An arginine on a helix of the target, a thioesterase domain-containing protein from Filobasidiaceae, offers a binder both a positive charge and a long stem to pack against. The binder here is a nanobody. All structures and binding effects below are computed predictions, and none has been measured.

Target sequence: MSANASSNPRPSHSSTDEDSPYTLSLAHHRRSTTVSPIYGFLLRSLIPQHSTTRGTSISHLTLAPEHLNSAGSIHGSVSATIVDWASGNALATMGSGSGASVDMHVTFLNKAKLGEVVEVRGIVDKLGRRMAFTRVEVKRVSDGELVVTAIHTKIVG

Starting nanobody: QVQLQESGGGVVGPGGSLRLACAFSGRIDDDLVIAWFRQTPGEERDFVAAISLGGGITSYGDFVEGRFTITRDNAKNTVNLQMNFLKPEDTADYYCAAFYLREHSAFKIYWGQGTQVTVSS

Backbone model:
């Protein structure tokens, strides 16, 4: 009398439907920073977080000199680049491609300085067949204050 | 659309070396990224290394610390991971993976079946 079946299935051993949102976020981060010079330069050190869920991407970035404007705070263009990346990362957690930007509205609320950790949260509000509606929030981990809020609409279909 | 097959896993002592290979076929173009991930039981897969086919750009996980090198063999459609100075912490199942950038309606990861690397003291 012998048992012949192993009961150790691995949910992420095959197709996208079985990959966790965290694994999808991590793969998107590594691909995007590998093939895109601007993402590679600015966001290589960004760390996707295990708290990522389907449609909500969570990542941390420690600010380094390349992220700063002349006043020592996060550069507005770096903030916009983070918004652009984060929407794509959030879409990846749902198995969606990044598509192309239709519009992006970024509101700059507070400073963030050298060595501060910011939490980047990408949120898919709606993923339709042709359009995706996303939001991005960037906040300082130390006190929870918002650095940036954004709305980013994309064509995905 | 892309098929991946790993080889080269095995058992080595600390400080040893192994060379993993990932043969790939199917839809191959310049926006394809080939990567290695590793996984220990009960944990999520962790990034090891990646190479873009369109420019040969490489990246590595922080724990690699210069010990691993990812390369492409253009003649054989393989990507190799040379692993040197192996530590017991490197013991894991190693998976080859592929991603396309231009999949507008889907983001898909294509996985190989994995190859076991064991570093025993």
């Amino acid at each position: 009398m012998s048992a012949n079946a192993s009961s150790n299935p691995r949910p992420s051993h095959s197709s996208t439907d079985e990959d966790s949102p965290y694994t999808l976020s991590l793969a998107h981060h590594r691909r995007s920073t590998t093939v895109s010079p601007i993402y590679g330069f600015l966001l290589r050190s960004l760390i996707p977080q295990h708290s990522t869920t389907r449609g909500t991407s969570i990542s941390h970035l420690t600010l380094a000199p390349e992220h700063l404007n002349s006043a020592g705070s996060i550069h507005g263009s770096v903030s916009a680049t983070i918004v652009d990346w984060a929407s794509g990362n959030a879409l990846a957690t749902m198995g969606s491609g990044s598509g192309a930007s239709v519009d992006m509205h970024v509101t700059f609320l507070n400073k963030a300085k050298l060595g501060e950790v910011v939490e980047v949260r990408g949120i898919v509000d709606k993923l339709g067949r042709r359009m995706a509606f996303t939001r991005v929030e960037v906040k300082r981990v130390s006190d929870g204050e918002l650095v940036v809020t954004a709305i980013h609409t994309k064509i995905v279909g | 659309q892309v098929q991946l097959q790993e080889s080269g896993g095995g058992v080595v002592g600390p400080g040893g070396s192994l060379r993993l290979a990932c043969a790939f076929s199917g839809r191959i173009d310049d926006d394809l990224v080939i990567a290695w991930f590793r996984q220990t039981p009960g944990e999520e897969r962790d990034f090891v290394a990646a190479i873009s086919l369109g420019g040969g750009i490489t990246s590595y996980g922080d724990f690699v610390e210069g010990r691993f090198t990812i390369t492409r063999d253009n003649a054989k459609n393989t990507v190799n991971l040379q692993m040197n100075f192996l530590k017991p912490e490197d013991t894991a199942d190693y998976y080859c993976a592929a991603f396309y950038l231009r999949e507008h309606s889907a983001f898909k990861i294509y996985w190989g079946q994995g190859t076991q690397v064991t570093v025993s003291s």

Numbering is sequential along each chain rather than by an antibody scheme. The nanobody's CDR3 loop initially lies against that arginine, target Arg31, and nearby Leu24, Ala27 and His28. Each design edits the baseline, meaning the best nanobody so far.

## Design 1

Q: Ile51 in CDR2 has no stable target contact, while Tyr100 in CDR3 makes a backbone hydrogen bond with target Arg31. Does the I51L, Y100L variant hold on more tightly?

A: Seemingly yes, by prediction, and it becomes the baseline. Neither leucine keeps a contact, but binder Asp31 gains a backbone hydrogen bond with Arg31. The contacts do not clearly explain the improvement.

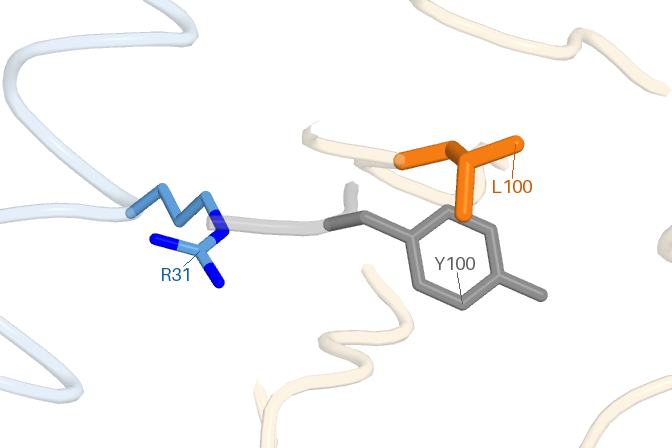
Y100L beside target Arg31, with the old side chain gray, the new one orange and target residues blue. In every panel, a dashed line is a polar contact in that particular model; a bond that most other predictions lack is treated as absent in the text.

## Design 2

Q: Asp31 in CDR1 also forms a salt bridge with target Arg31, and Ser52 in CDR2 grazes target Thr34 and Val35. Phe107 in CDR3 packs against target Leu24, Ala27, His28 and Ala92. Could D31T, S52K and F107A tighten the hold?

A: No, the predicted hold is far looser. Lys52 meets Val35, but Thr31 loses contact and Ala107 keeps only the backbone hydrogen bond to target Gly95. Losing both charge pairing and hydrophobic packing probably hurts.

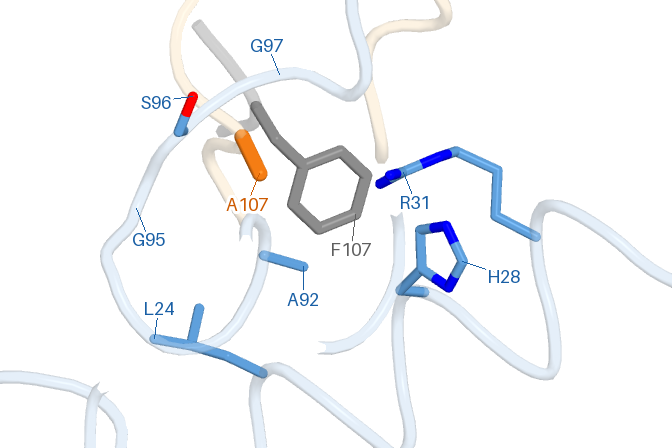
F107A with target Leu24, His28, Arg31 and Ala92.

## Design 3

Q: In CDR3, Phe99 rests on target Ala27 and Arg31, and Ala106 skims the target's Gly95–Gly97 loop. How do F99Y and A106Q affect the bound state?

A: It is predicted to be destabilised. Both new residues keep the old contacts, so the cause is unclear; tyrosine's hydroxyl may suit this packing site poorly.

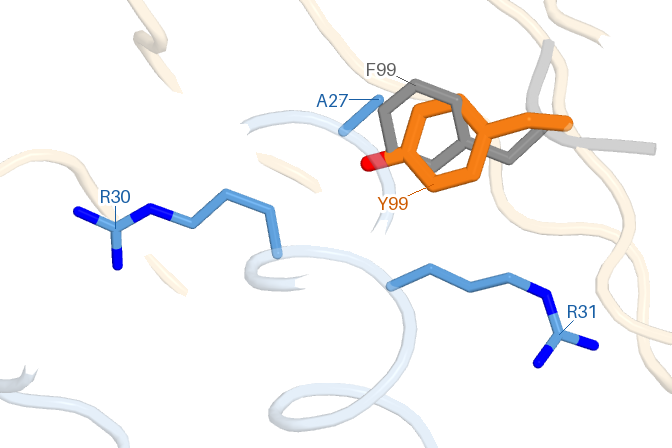
F99Y with target Ala27, Arg30 and Arg31.

## Design 4

Q: Ser105 in CDR3 brushes the same target loop and Val156. If I introduce S105P with F99Y, at the Ala27 and Arg31 contact, does binding go down?

A: Yes, predicted binding drops sharply, and no reliable pose emerges. Proline may restrict CDR3's shape, compounding any cost of the tyrosine.

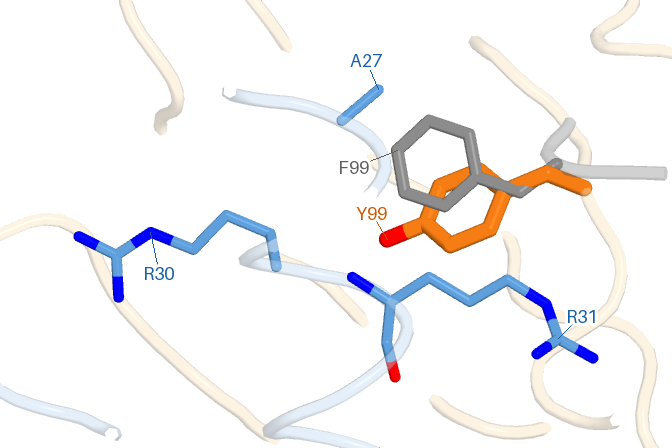
F99Y, laid onto the baseline pose, near target Ala27, Arg30 and Arg31.

## Design 5

Q: Asp31 pairs with target Arg31, and Ile109 in CDR3 sits against target Leu24 and Ala27. Does the D31W, I109M variant grip more tightly?

A: Seemingly not; its modelled grip loosens greatly. Met109 keeps the packing and Leu100 gains a backbone hydrogen bond with Arg31, but Trp31 makes no lasting contact and framework Glu44 loses its hydrogen bond to target Thr23. The missing salt bridge is a plausible cause.

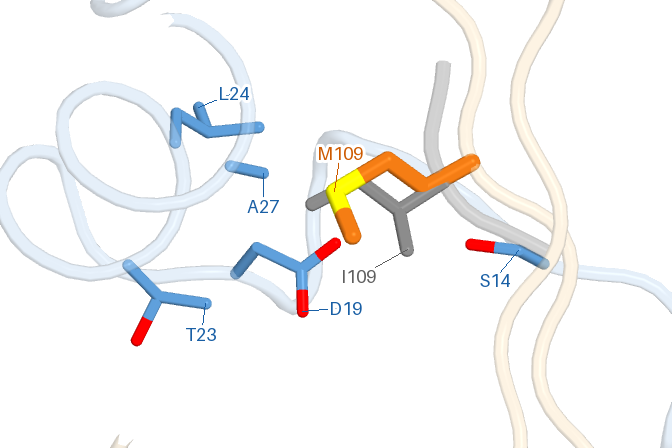
I109M with target Thr23, Leu24 and Ala27.

## Design 6

Q: Ser105 lightly touches the target loop, while Phe107 lies between that loop and the helix. Could S105T and F107S give a tighter hold?

A: No, the computed hold is much weaker, with no dependable pose. A small polar serine probably cannot replace the ring's packing.

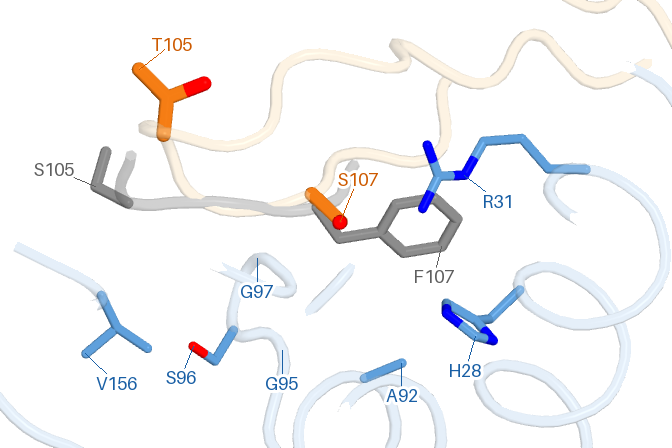
F107S and S105T with target His28, Ala92, Gly95 and Val156.

## Design 7

Q: Ala106 skims the target loop, and Phe107 packs around target Ala27 and His28. What do A106V and F107K do to the bound state?

A: They are predicted to destabilise it severely, leaving its geometry uncertain. Lysine may bring an unwelcome charge to a largely nonpolar patch near target Arg31.

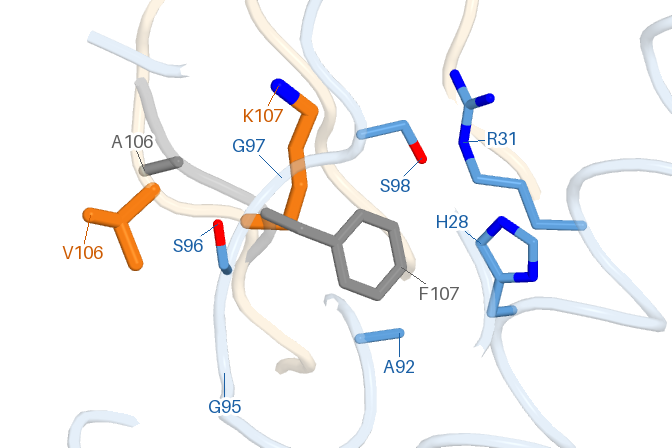
F107K and A106V with target His28, Arg31, Ala92 and Gly95.

## Design 8

Q: Phe99 covers target Ala27 and Arg31, while Ala106 only grazes the target loop. If I introduce F99A and A106N, does binding go down?

A: Yes, it falls steeply in the prediction, and the binder cannot be placed reliably. Removing the ring likely leaves a gap against the helix, though Asn106 may contribute.

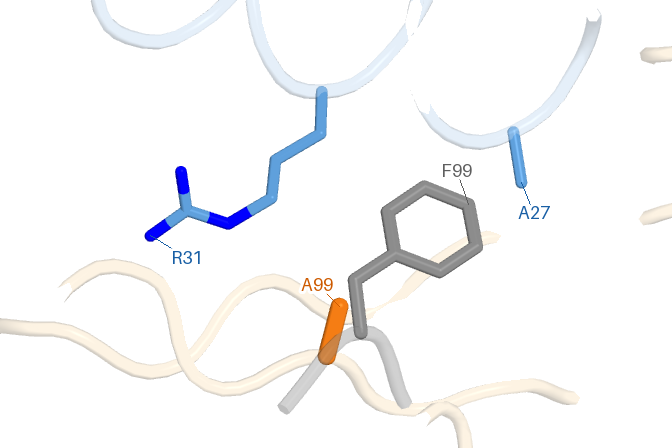
F99A, laid onto the baseline pose, near target Ala27 and Arg31.

## Design 9

Q: Leu101 in CDR3 leans on target Arg31, and Ser105 brushes the target loop. Does the L101K, S105P variant hold on more tightly?

A: Seemingly not; its predicted grip loosens. The binder docks differently, with Lys101 against target Ala64 and salt-bridged to Glu66, and Pro105 out of contact. The new charge pair apparently cannot make up for the original arrangement.

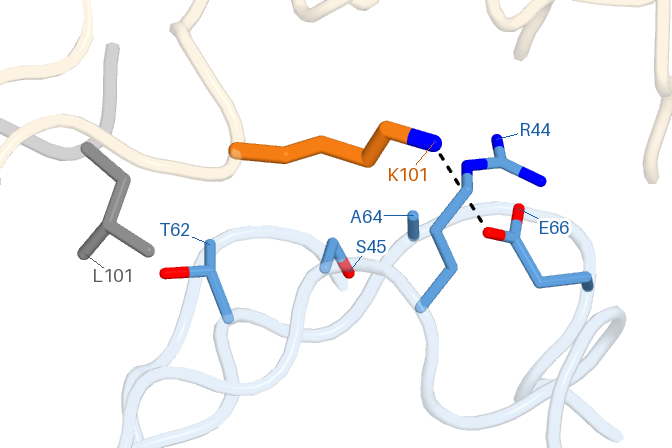
L101K, with the old binder laid onto the new pose, near target Ala64 and Glu66.

## Design 10

Q: Asp31 and Phe99 both engage target Arg31, and Ala106 borders the target loop. Could D31S, F99W and A106P tighten the hold?

A: No, a far looser hold is expected. The pose shifts, Trp99 additionally reaches target Arg30, and Pro106 still skims the loop. Ser31 loses contact, as does Glu44's hydrogen bond to target Thr23. The larger ring seemingly fails to offset these losses.

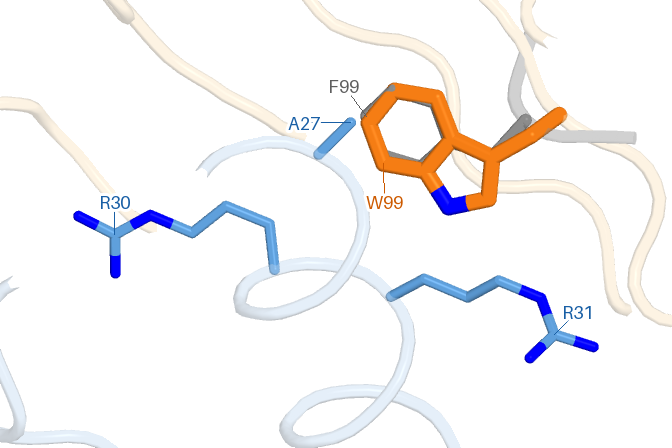
F99W with target Ala27, Arg30 and Arg31.

## Design 11

Q: In CDR3, His104 grazes target Val156 and Gly157, Phe107 packs against the helix, and Lys108 grazes target Ser15. How do H104L, F107R and K108E affect the bound state?

A: It is strongly destabilised in the model, with no trustworthy pose. Replacing Phe107 with a charged residue is the likeliest cause, since the other positions contribute little contact.

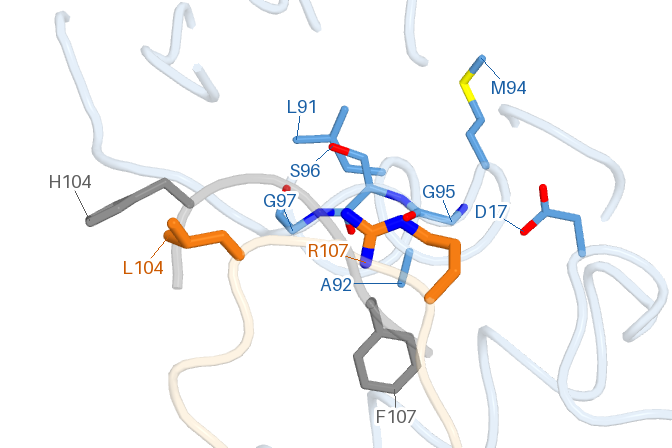
F107R and H104L, laid onto the baseline pose, near target Ala92, Gly95 and Ser96.

## Design 12

Q: Neither Leu51 nor CDR3's Arg102 has a lasting target contact. If I introduce L51I and R102Y, does binding go down?

A: No, predicted binding goes up, making this the baseline. The restored Ile51 stays out of contact, and Tyr102 just brushes target Gly97. That explains little, though removing a positive charge may help beside an arginine-bearing helix.

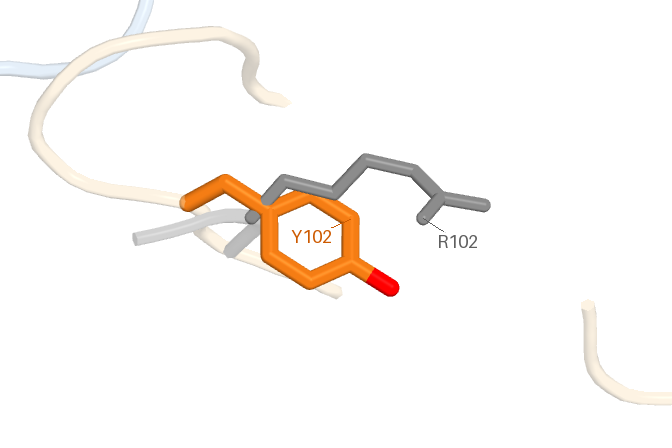
R102Y, with no target residue close enough to be drawn.

## Design 13

Q: His104 now packs against target Gly99 and Gly157, Phe107 keeps its helix contacts, and CDR3's Tyr110 grazes target Ser14 and Ser15. Does the H104S, F107Y, Y110F variant grip more tightly?

A: Seemingly not; its computed grip is much looser. Tyr107 hydrogen-bonds to the target's His28 backbone but leaves Ala27, Ser104 makes only glancing contacts, and Phe110 makes none. Binder Leu101 loses target Arg31, and Glu103 loses its backbone bond to target Gly99. CDR3 probably seats less well overall.

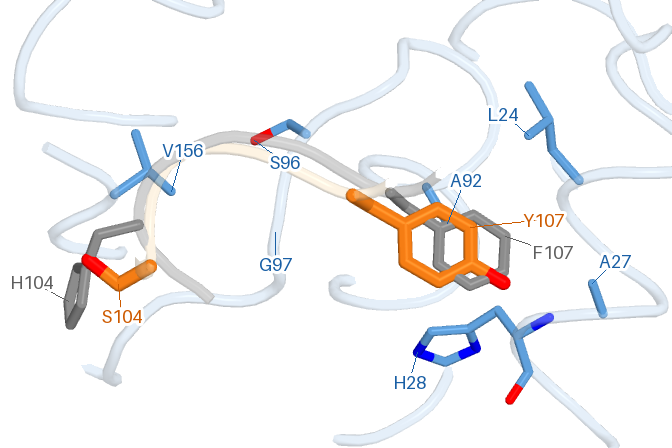
F107Y and H104S with target Leu24, Ala27, His28 and Val156.

## Design 14

Q: Ser52 lightly touches target Thr34 and Val35, and Phe99 rests on target Ala27 and Arg31. Could S52V and F99Y give a tighter hold?

A: No, the predicted hold is far weaker and the pose unresolved. Tyr99 again accompanies a loss, which suggests a poor fit, though it never appears alone.

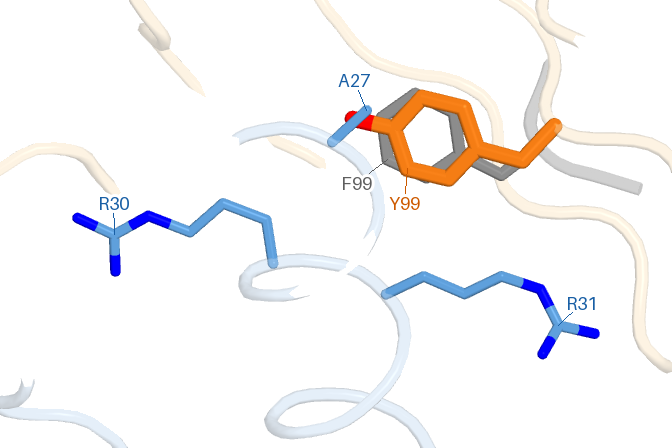
F99Y with target Ala27, Arg30 and Arg31.

## Design 15

Q: Val33 in CDR1 packs against target Arg31, Leu100 has no stable contact, and Phe107 spans target Leu24, Ala27, His28 and Ala92. What do V33D, L100Y and F107I do to the bound state?

A: They are predicted to stabilise it, giving a new baseline with a shifted pose. Asp33 forms a salt bridge with target Arg30, Tyr100 regains its backbone bond with Arg31, and Ile107 packs against Ala27, His28 and Arg31. Framework Asp46 gains a hydrogen bond to target Tyr22, while Asp31 loses its backbone bond with Arg31 and Ser59 its bond to target Thr34. A new charge pair plus retained hydrophobic packing may explain the gain, but no edit is isolated.

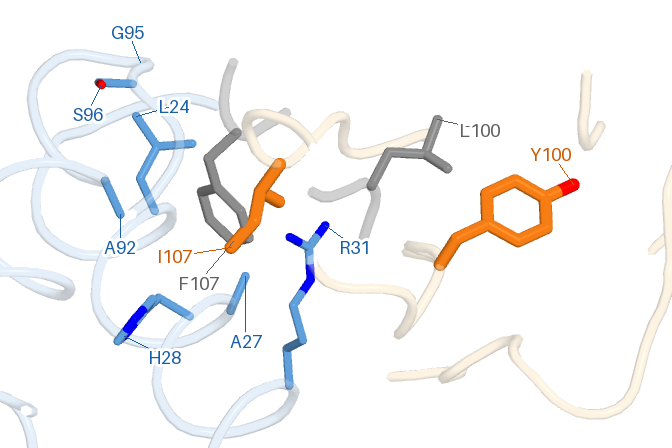
F107I and L100Y with target Ala27, His28 and Arg31.

## Design 16

Q: Tyr102 now makes a backbone hydrogen bond with target Arg31, and Ile107 sits against the helix. If I introduce Y102K and I107R, does binding go down?

A: Yes, predicted binding drops. The pose shifts, Lys102 loses contact, and Arg107 trades the helix for target Gly95 and Ser96, hydrogen-bonding to the Gly95 backbone. Binder Ser105 also loses its bond with Arg31. Added positive charge near that arginine is probably unfavorable.

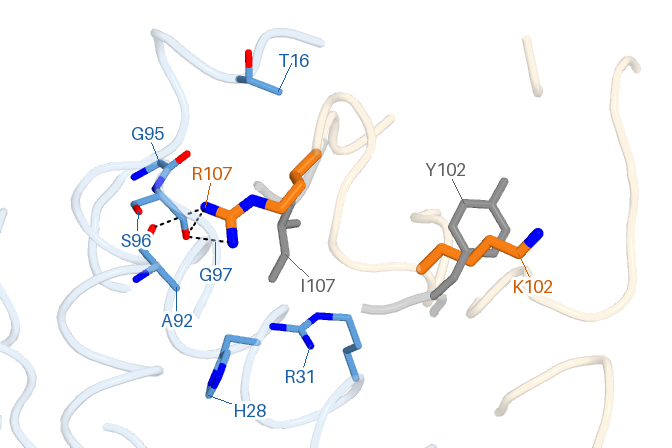
I107R and Y102K with target His28, Arg31, Gly95 and Ser96.

## What this target wants

Design 15 is the best overall. It carries V33D, R102Y and F107I, and is predicted to bind far better than the start, with a confidently modelled interface.

Final nanobody: QVQLQESGGGVVGPGGSLRLACAFSGRIDDDLDIAWFRQTPGEERDFVAAISLGGGITSYGDFVEGRFTITRDNAKNTVNLQMNFLKPEDTADYYCAAFYLYEHSAIKIYWGQGTQVTVSS

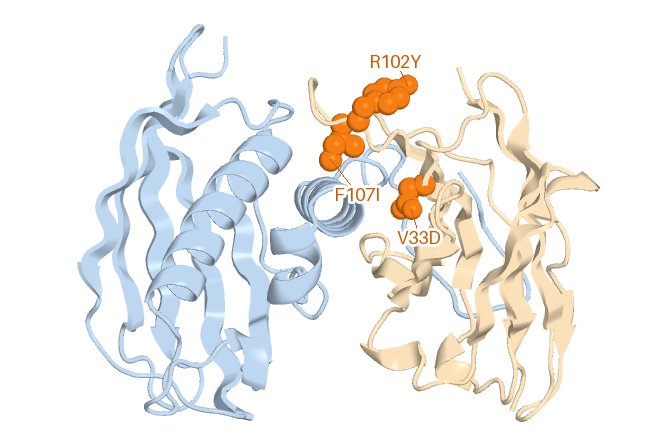
The final complex, with the target pale blue, the binder pale orange and side chains that differ from the start as orange spheres.

The predictions favor hydrophobic side chains against the target helix: phenylalanine at binder position 99, leucine at 101, and isoleucine or phenylalanine at 107. They also favor an acidic CDR1 partner for a target arginine, first Asp31 with Arg31 and finally Asp33 with Arg30. Binder Tyr100, Tyr102 and Ser105 surround Arg31 with backbone hydrogen bonds. Framework Phe37, Glu44, Asp46, Phe47 and Trp111 add aromatic packing and hydrogen bonds around target Asp19, Tyr22, Thr23, Leu26 and His50.

The predictions disfavor small, polar or charged residues at binder position 107, replacements for Phe99 or Asp31, positive charge at 101 or 102, and proline at 105 or 106. Because every design combines edits, these preferences remain inferences from recurring patterns.